Fitting a minibinder to a putative acetyltransferase

How can one small protein satisfy a surface where oily and aromatic side chains lie beside charges of both signs? It must cover the nonpolar patches without stranding a charged or hydrogen-bonding group. Our target, a putative acetyltransferase, poses this problem to an 80-residue minibinder. Nothing here is assayed: every structure and every effect on binding is a model's prediction.

Target sequence: MHIRYETPADIHAIHELTSIAFKPMAYSSGTEAEIIRKLRVSGDLAISLVAEEDGEILGHVAFSPVAIDGVHDGWFGLGPISVTPARQRQGIGTALIARGLELLKETGASGCALIGNPDVYRGAGFGSDGQLTYHDLDTRLVQRIVLRGLAPSGTLRFAPAFES

Starting binder: MSEKEKFLEFLKENFGDFAYNLVKRKFRELEKSGKFNKSELRKMFEELIIELEEQGFDNFVAIIPLARVFSELLKKVEKQ

A model of the two together, with the target as the first chain:
Amino acid sequence: MHIRYETPADIHAIHELTSIAFKPMAYSSGTEAEIIRKLRVSGDLAISLVAEEDGEILGHVAFSPVAIDGVHDGWFGLGPISVTPARQRQGIGTALIARGLELLKETGASGCALIGNPDVYRGAGFGSDGQLTYHDLDTRLVQRIVLRGLAPSGTLRFAPAFES
Amino acid sequence: MSEKEKFLEFLKENFGDFAYNLVKRKFRELEKSGKFNKSELRKMFEELIIELEEQGFDNFVAIIPLARVFSELLKKVEKQ
């Protein structure tokens, strides 16, 4: 398995992967592929990685800028992330996240944030100290990893693709 | 349309009938028990996120806009 930046040739495969990752129950979930498309168009797709094996795209992760109290200062949001159903829970998602965080750190990014299940992302170093908020959600769902500098405080705003 | 209805429609459109029916049932339970308040709704939302992850939504693609729509519902409960 090899993790690399996306290329234009991958766009269709990423779209199909993202669409397939939501089984029949989530059939109308073309929202995920649409979010990735919107991120590309708006210039907010800061990091887009694929996991490839034998010419097949098995997984994908996106990172986009986020604001804290309206200021963009080196903070990024994790998501979307997709792994082909047959290969889920085999560490592919973990490897994608780890590589993306490494690349963010190399560029001097301050950190990464997400909204999600605390138990899923703790192993990657994400956590909540209650100081980051997203609307009126329980702050346990608002998670971050600090890559450089101090732990942040304030209200998150994600890229427009997520907010519209 | 009420903020409850907006939230339910968002779930149906983006997460399918399973998520829609799960939350619709929970709303009914909370209303009947007099527990339709911010605290119980936040607990419900956390449980929903966990359930969506178990159903294969571990990529959390629509979680951010779902959280925004949920926040609008919470604001209405606060006003009441």
């Amino acid at each position: 398995m090899h993790i690399r930046y996306e290329t234009p040739a991958d766009i269709h495969a990423i779209h199909e992967l993202t669409s397939i990752a939501f089984k029949p129950m989530a059939y109308s979930s073309g929202t995920e592929a649409e979010i990735i498309r919107k991120l590309r168009v708006s210039g907010d797709l800061a990091i887009s990685l694929v996991a490839e094996e034998d010419g097949e795209i098995l997984g994908h992760v996106a990172f986009s800028p986020v604001a804290i109290d309206g200021v963009h200062d080196g903070w990024f949001g994790l998501g979307p992330i997709s792994v082909t159903p047959a290969r889920q829970r085999q560490g592919i998602g973990t490897a994608l996240i780890a590589r993306g965080l490494e690349l963010l750190k190399e560029t001097g990014a301050s950190g990464c944030a997400l909204i999600g299940n605390p138990d899923v992302y703790r192993g990657a170093g994400f956590g909540s100290d209650g100081q980051l908020t997203y609307h009126d959600l329980d702050t346990r769902l608002v998670q971050r990893i600090v890559l450089r500098g101090l732990a942040p405080s304030g209200t998150l705003r994600f890229a427009p693709a997520f907010e519209s | 349309m009420s903020e409850k209805e907006k939230f339910l429609e968002f779930l149906k459109e983006n997460f399918g009938d399973f998520a829609y029916n799960l939350v619709k049932r929970k709303f009914r339970e909370l209303e009947k028990s007099g527990k339709f308040n911010k605290s119980e709704l936040r607990k419900m939302f956390e449980e929903l996120i966990i359930e969506l992850e178990e159903q294969g939504f571990d990529n959390f693609v629509a979680i951010i806009p779902l959280a925004r729509v949920f926040s609008e519902l919470l604001k209405k409960v606060e006003k009441q």

The binder meets the target mainly through helix 3, helix 4 and the loop between them. Each variant mutates the baseline, the best binder so far.

1. If we swap in K38E, A62R and A67R, does the binder hold the target any differently? Prediction: yes, it loses hold. No reliable pose emerges. Ala67 in helix 4 lies against target Tyr134 and Leu137 in the baseline, where a long, charged arginine may not fit, though the other mutations could also be responsible.

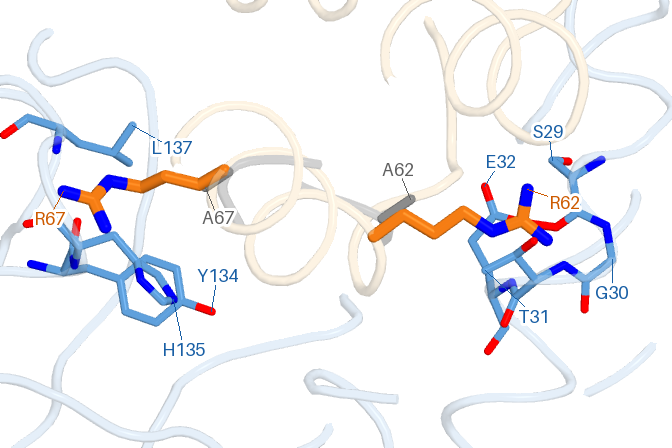
A62R and A67R overlaid on the earlier pose near target Glu32, Tyr134 and Leu137, with old side chains gray, new ones orange and target residues blue. The close-ups each come from a single predicted structure, whose polar contacts are dashed; a bond that most other predictions lack is treated as absent in the text.

2. Would F57W and I64V hurt how the binder sticks? Prediction: no, likely no real effect. Trp57 in the loop newly reaches target Phe22 and Met25, while Val64 in helix 4 keeps target Phe158 and Phe162 and adds Tyr134. Binder Arg68 loses its salt bridge to target Glu163, perhaps offsetting these gains.

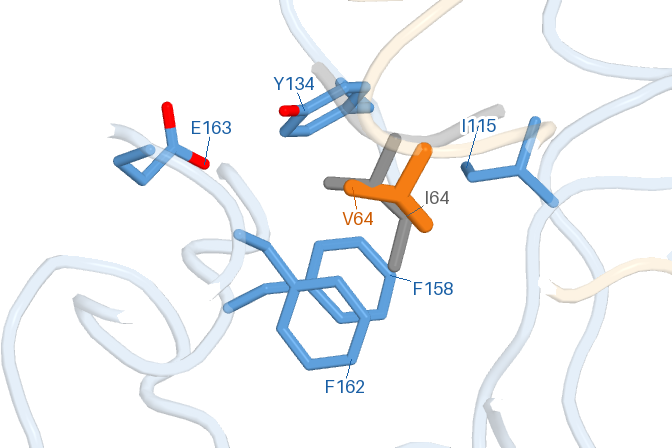
I64V among target Tyr134, Phe158 and Phe162.

3. Do E46R and F70I make the association less stable? Prediction: no, stability is about the same. Glu46 in helix 3 pairs with target Arg140 but sits near negative Asp138. Arginine reverses the arrangement, apparently trading one repulsion for another. The pose shifts, and Ile70 still meets target Leu137.

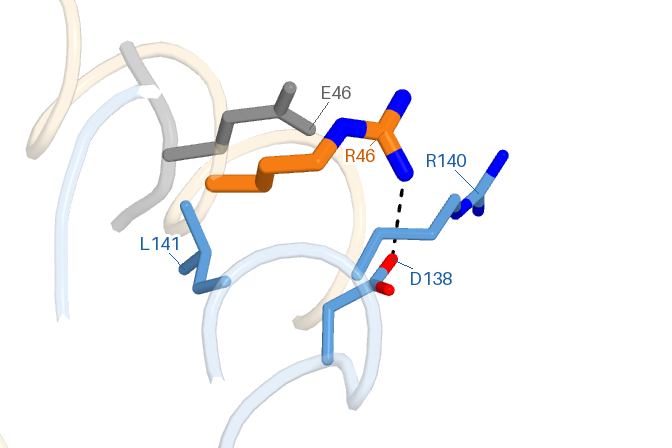
E46R beside target Asp138, Arg140 and Leu141.

4. With N59W and S71Q swapped in, does the hold change? Prediction: yes, it weakens. The model cannot place this binder confidently. In the baseline, loop residue Asn59 touches target Phe22, and Ser71 in helix 4 touches target His135. Larger replacements may crowd either spot, but we cannot tell which.

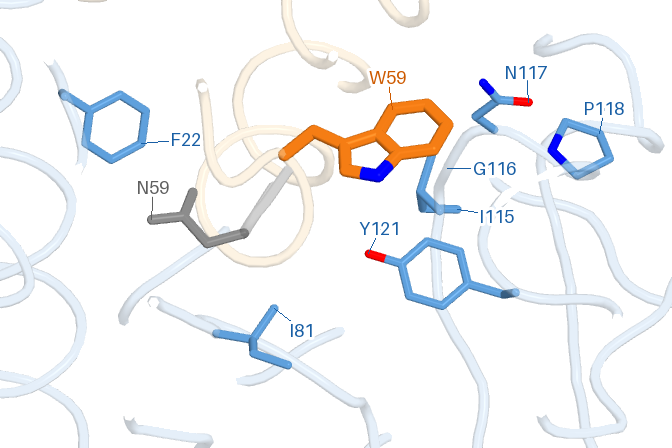
N59W overlaid on the earlier pose near target Phe22, Ile81 and Tyr121.

5. Would R42N, E53S and S71L hurt binding? Prediction: no, they should help. In helix 3, Asn42 hydrogen-bonds to the target backbone at Asp136 and Asp138, where arginine reaches only the first. Ser53 trades contact with target Val120 for a hydrogen bond to Asn117. Leu71 covers the target loop from Tyr134 to Leu137, where serine meets only His135. Any of these could contribute, and all three enter the baseline.

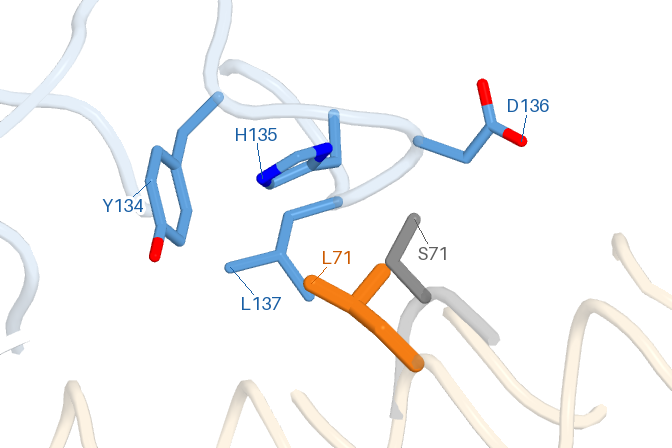
S71L along target Tyr134, His135, Asp136 and Leu137.

6. Do E46V and D58E destabilize the association? Prediction: no, it becomes much more stable. Val46 gives up a salt bridge but rests against target Asp138, Arg140 and Leu141. Unlike glutamate or arginine, it repels neither charge, a plausible reason for the gain. Loop residue 58 keeps its salt bridge to target Arg89, and its share is unknown. Both mutations stay.

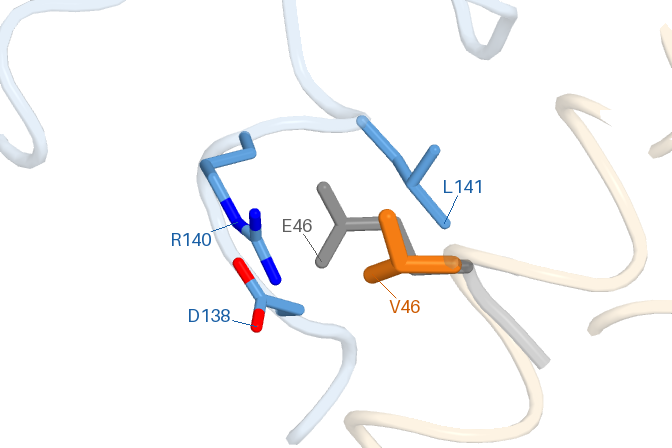
E46V against target Asp138, Arg140 and Leu141.

7. If we introduce F60Y and I63W, does the binder hold on differently? Prediction: yes, it holds on better. Both original side chains only graze the target. Tyr60 in the loop now contacts target Ala21, Phe22, Met25, Ser82 and Gln88, and its backbone hydrogen-bonds to Ile81. Trp63 in helix 4 covers target Ile115 and Gly116. The larger side chains seem to fill spare room, and both carry forward.

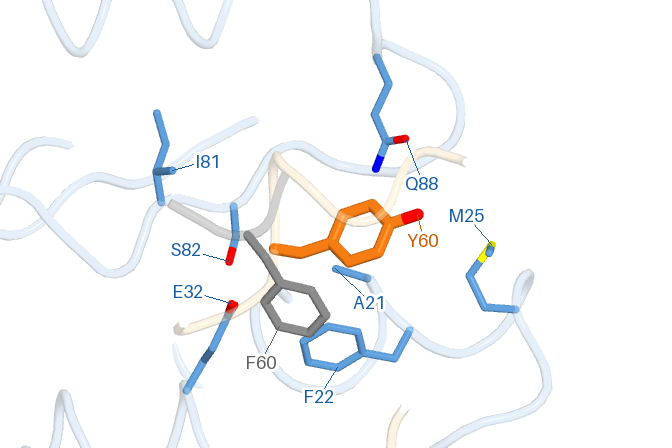
F60Y near target Phe22, Met25, Ile81 and Gln88, with the old binder overlaid on the new pose.

8. Would K12I, F15W and F57M hurt how it sticks? Prediction: yes, they should hurt. In helix 1, position 12 stays clear of the target, while Trp15 turns a glancing contact with target Tyr27 into a fuller one and gains a backbone hydrogen bond to Ala26. Met57 still meets target Met25. The binder's loop loses its contacts with target Ser82, but the contacts give no clear explanation.

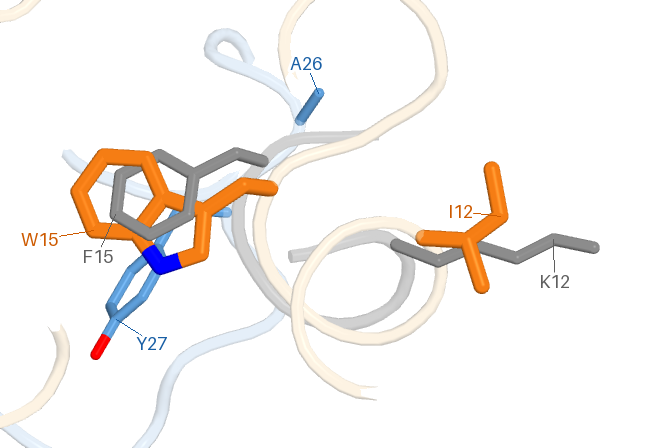
F15W and K12I near target Ala26 and Tyr27.

9. Do K43E and A62N make the association less stable? Prediction: no, it becomes more stable. Lys43 in helix 3 has no lasting target contact, whereas Glu43 forms a salt bridge with target Arg140, despite nearby Asp138. Asn62 in the loop keeps alanine's contacts with target Glu32 and Pro80 and adds Phe162. These gains apparently outweigh lost backbone hydrogen bonds from the loop, and both mutations join the baseline.

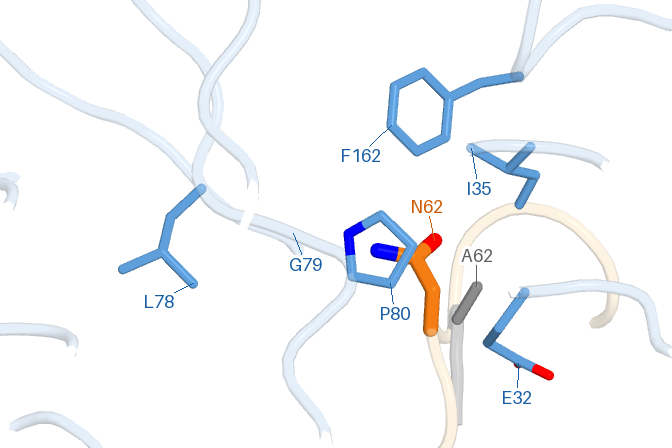
A62N beside target Glu32, Pro80 and Phe162.

10. Swap in V61I and I64V: does the hold differ? Prediction: yes, it loosens. Ile61 in the loop reaches target Phe22, where valine only brushes Glu32 and Ile81. Val64 keeps isoleucine's partners and again adds target Tyr134. These contacts do not explain the decline.

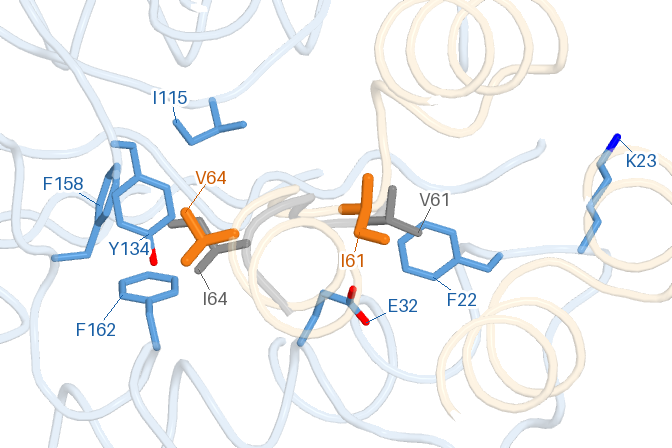
I64V and V61I with target Phe22, Tyr134, Phe158 and Phe162.

11. Would K12W and N42F hurt binding? Prediction: yes, badly. Trp12 gains contact with target Tyr27. Phe42 lies against target Asp136 and Leu137, but its ring cannot make asparagine's backbone hydrogen bonds. Helix 4 also loses contacts with those target residues, suggesting that the ring disturbs its neighbours.

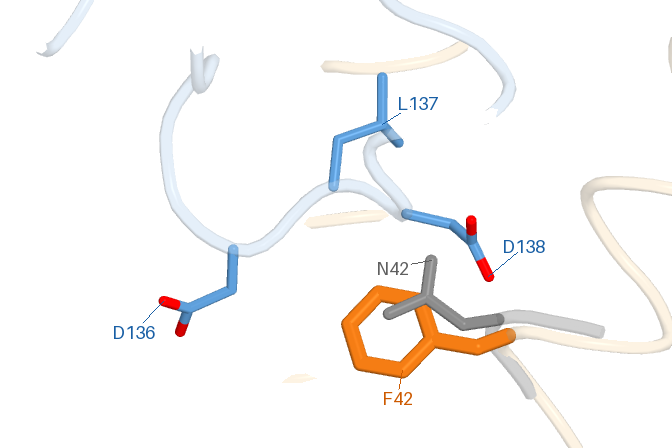
N42F at target Asp136, Leu137 and Asp138.

12. Do D17N, E58K and F70W destabilize the association? Prediction: yes, it becomes less stable. Position 17 in helix 2 stays off the interface. Glu58, by now against target Val120 and hydrogen-bonded to Tyr121, gives way to a lysine that turns to Ala21 and Phe22. Trp70 keeps little of phenylalanine's contact with target Leu137, and binder Asn42 loses its hydrogen bonds. Several losses may add up.

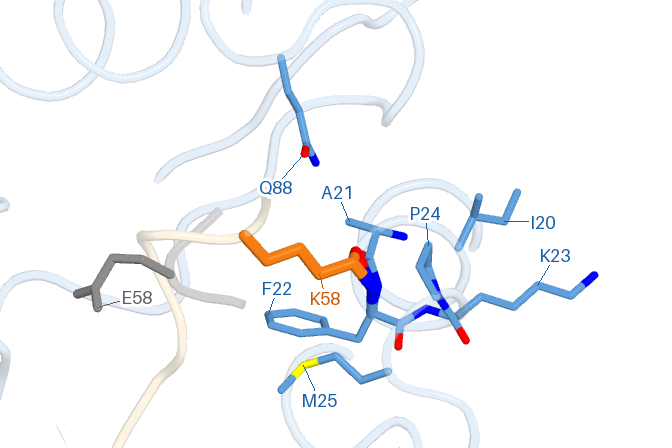
E58K near target Ala21 and Phe22.

13. With F15Q, K38E and N62P, does the binder hold on differently? Prediction: yes, it loses much of its hold. Gln15 picks up target Tyr27, but Glu38 in helix 3 forfeits lysine's salt bridge to target Asp136. Proline has no backbone NH to donate, and position 62 loses its hydrogen bond to target Glu32. Either loss could matter.

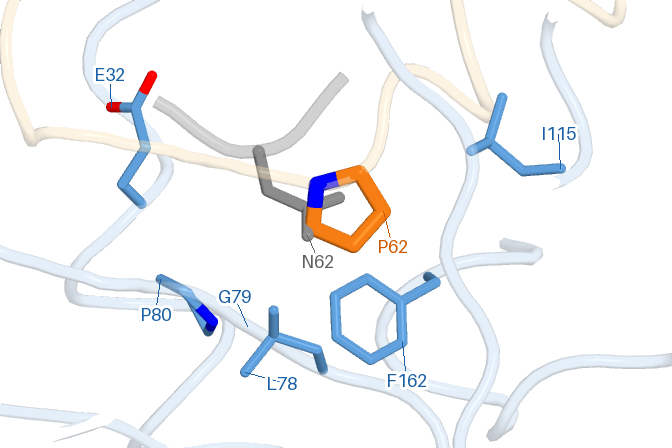
N62P near target Glu32, Gly79 and Phe162.

14. Would N42H and W63T hurt how it sticks? Prediction: yes, they are expected to hurt. His42 touches target Leu137 but, like phenylalanine, misses the backbone hydrogen bonds, so polarity alone seems insufficient. The smaller Thr63 scarcely reaches target Ile115, which tryptophan covers.

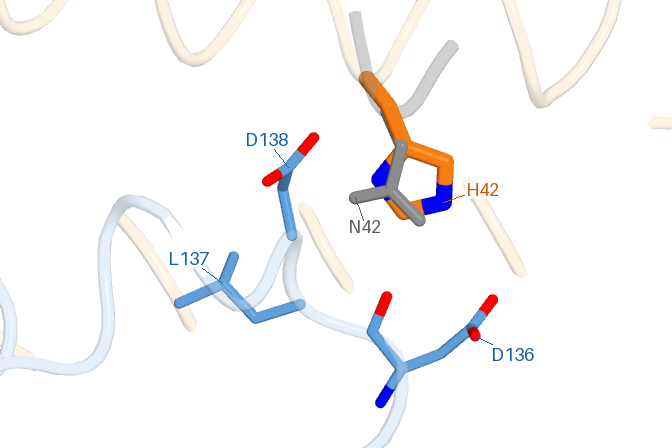
N42H beside target Asp136, Leu137 and Asp138.

15. Do F15I, L71S and L74H make the association less stable? Prediction: yes, far less stable. Ile15 loses a faint contact with target Met25, and His74 in helix 4 still meets target Asp136. Ser71 retains only target His135, while binder Lys38 and Asn42 lose their polar links to that same loop. Leucine at 71 may help seat this whole region.

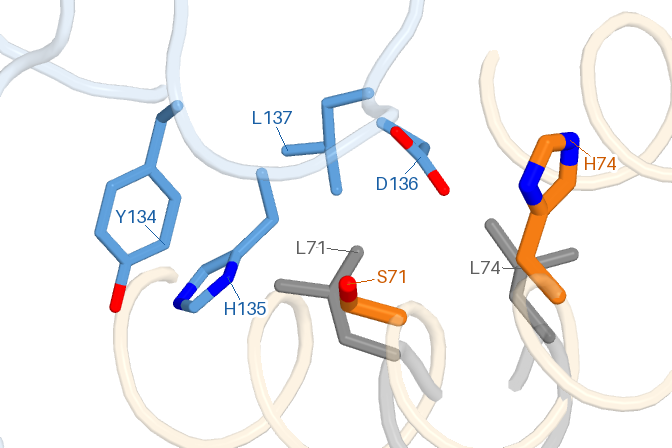
L71S and L74H along target Tyr134 to Leu137.

The best design is variant 9, predicted to bind far better than the start, with a confidently modelled interface. It carries R42N, K43E, E46V, E53S, D58E, F60Y, A62N, I63W and S71L.

Final binder: MSEKEKFLEFLKENFGDFAYNLVKRKFRELEKSGKFNKSELNEMFVELIIELSEQGFENYVNWIPLARVFLELLKKVEKQ

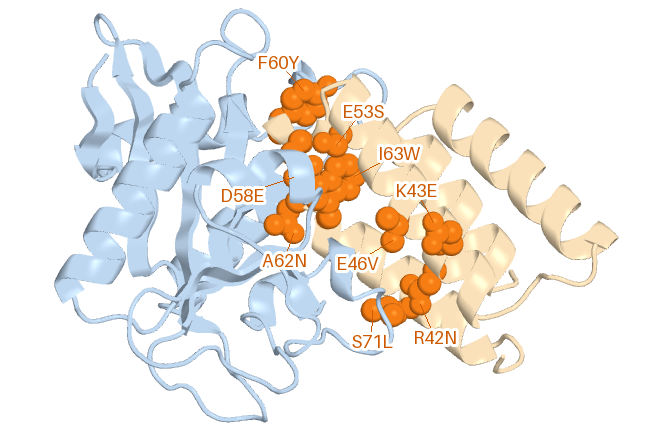
The final complex, with the target pale blue, the binder pale orange and side chains that differ from the start as orange spheres.

So what does this target want? Mutations always come in groups here, so each preference is an inference. Along target residues 134 to 141, the predictions favor binder Asn42 for backbone hydrogen bonds, Leu71 for nonpolar cover and uncharged Val46 beside opposing charges, with Lys38 and Glu43 pairing with target Asp136 and Arg140.

Elsewhere they favor large aromatics at binder positions 60 and 63, Ile64 against target Phe158 and Phe162, and polar Ser53 and Glu58 facing target Asn117 and Tyr121. Position 62 seems to need a free backbone NH for target Glu32. The predictions argue against rings at 42, proline at 62, charge reversal at 38 or 58, and shrinking 63 or 71. Extra contact from helix 1 brings no predicted gain in these variants.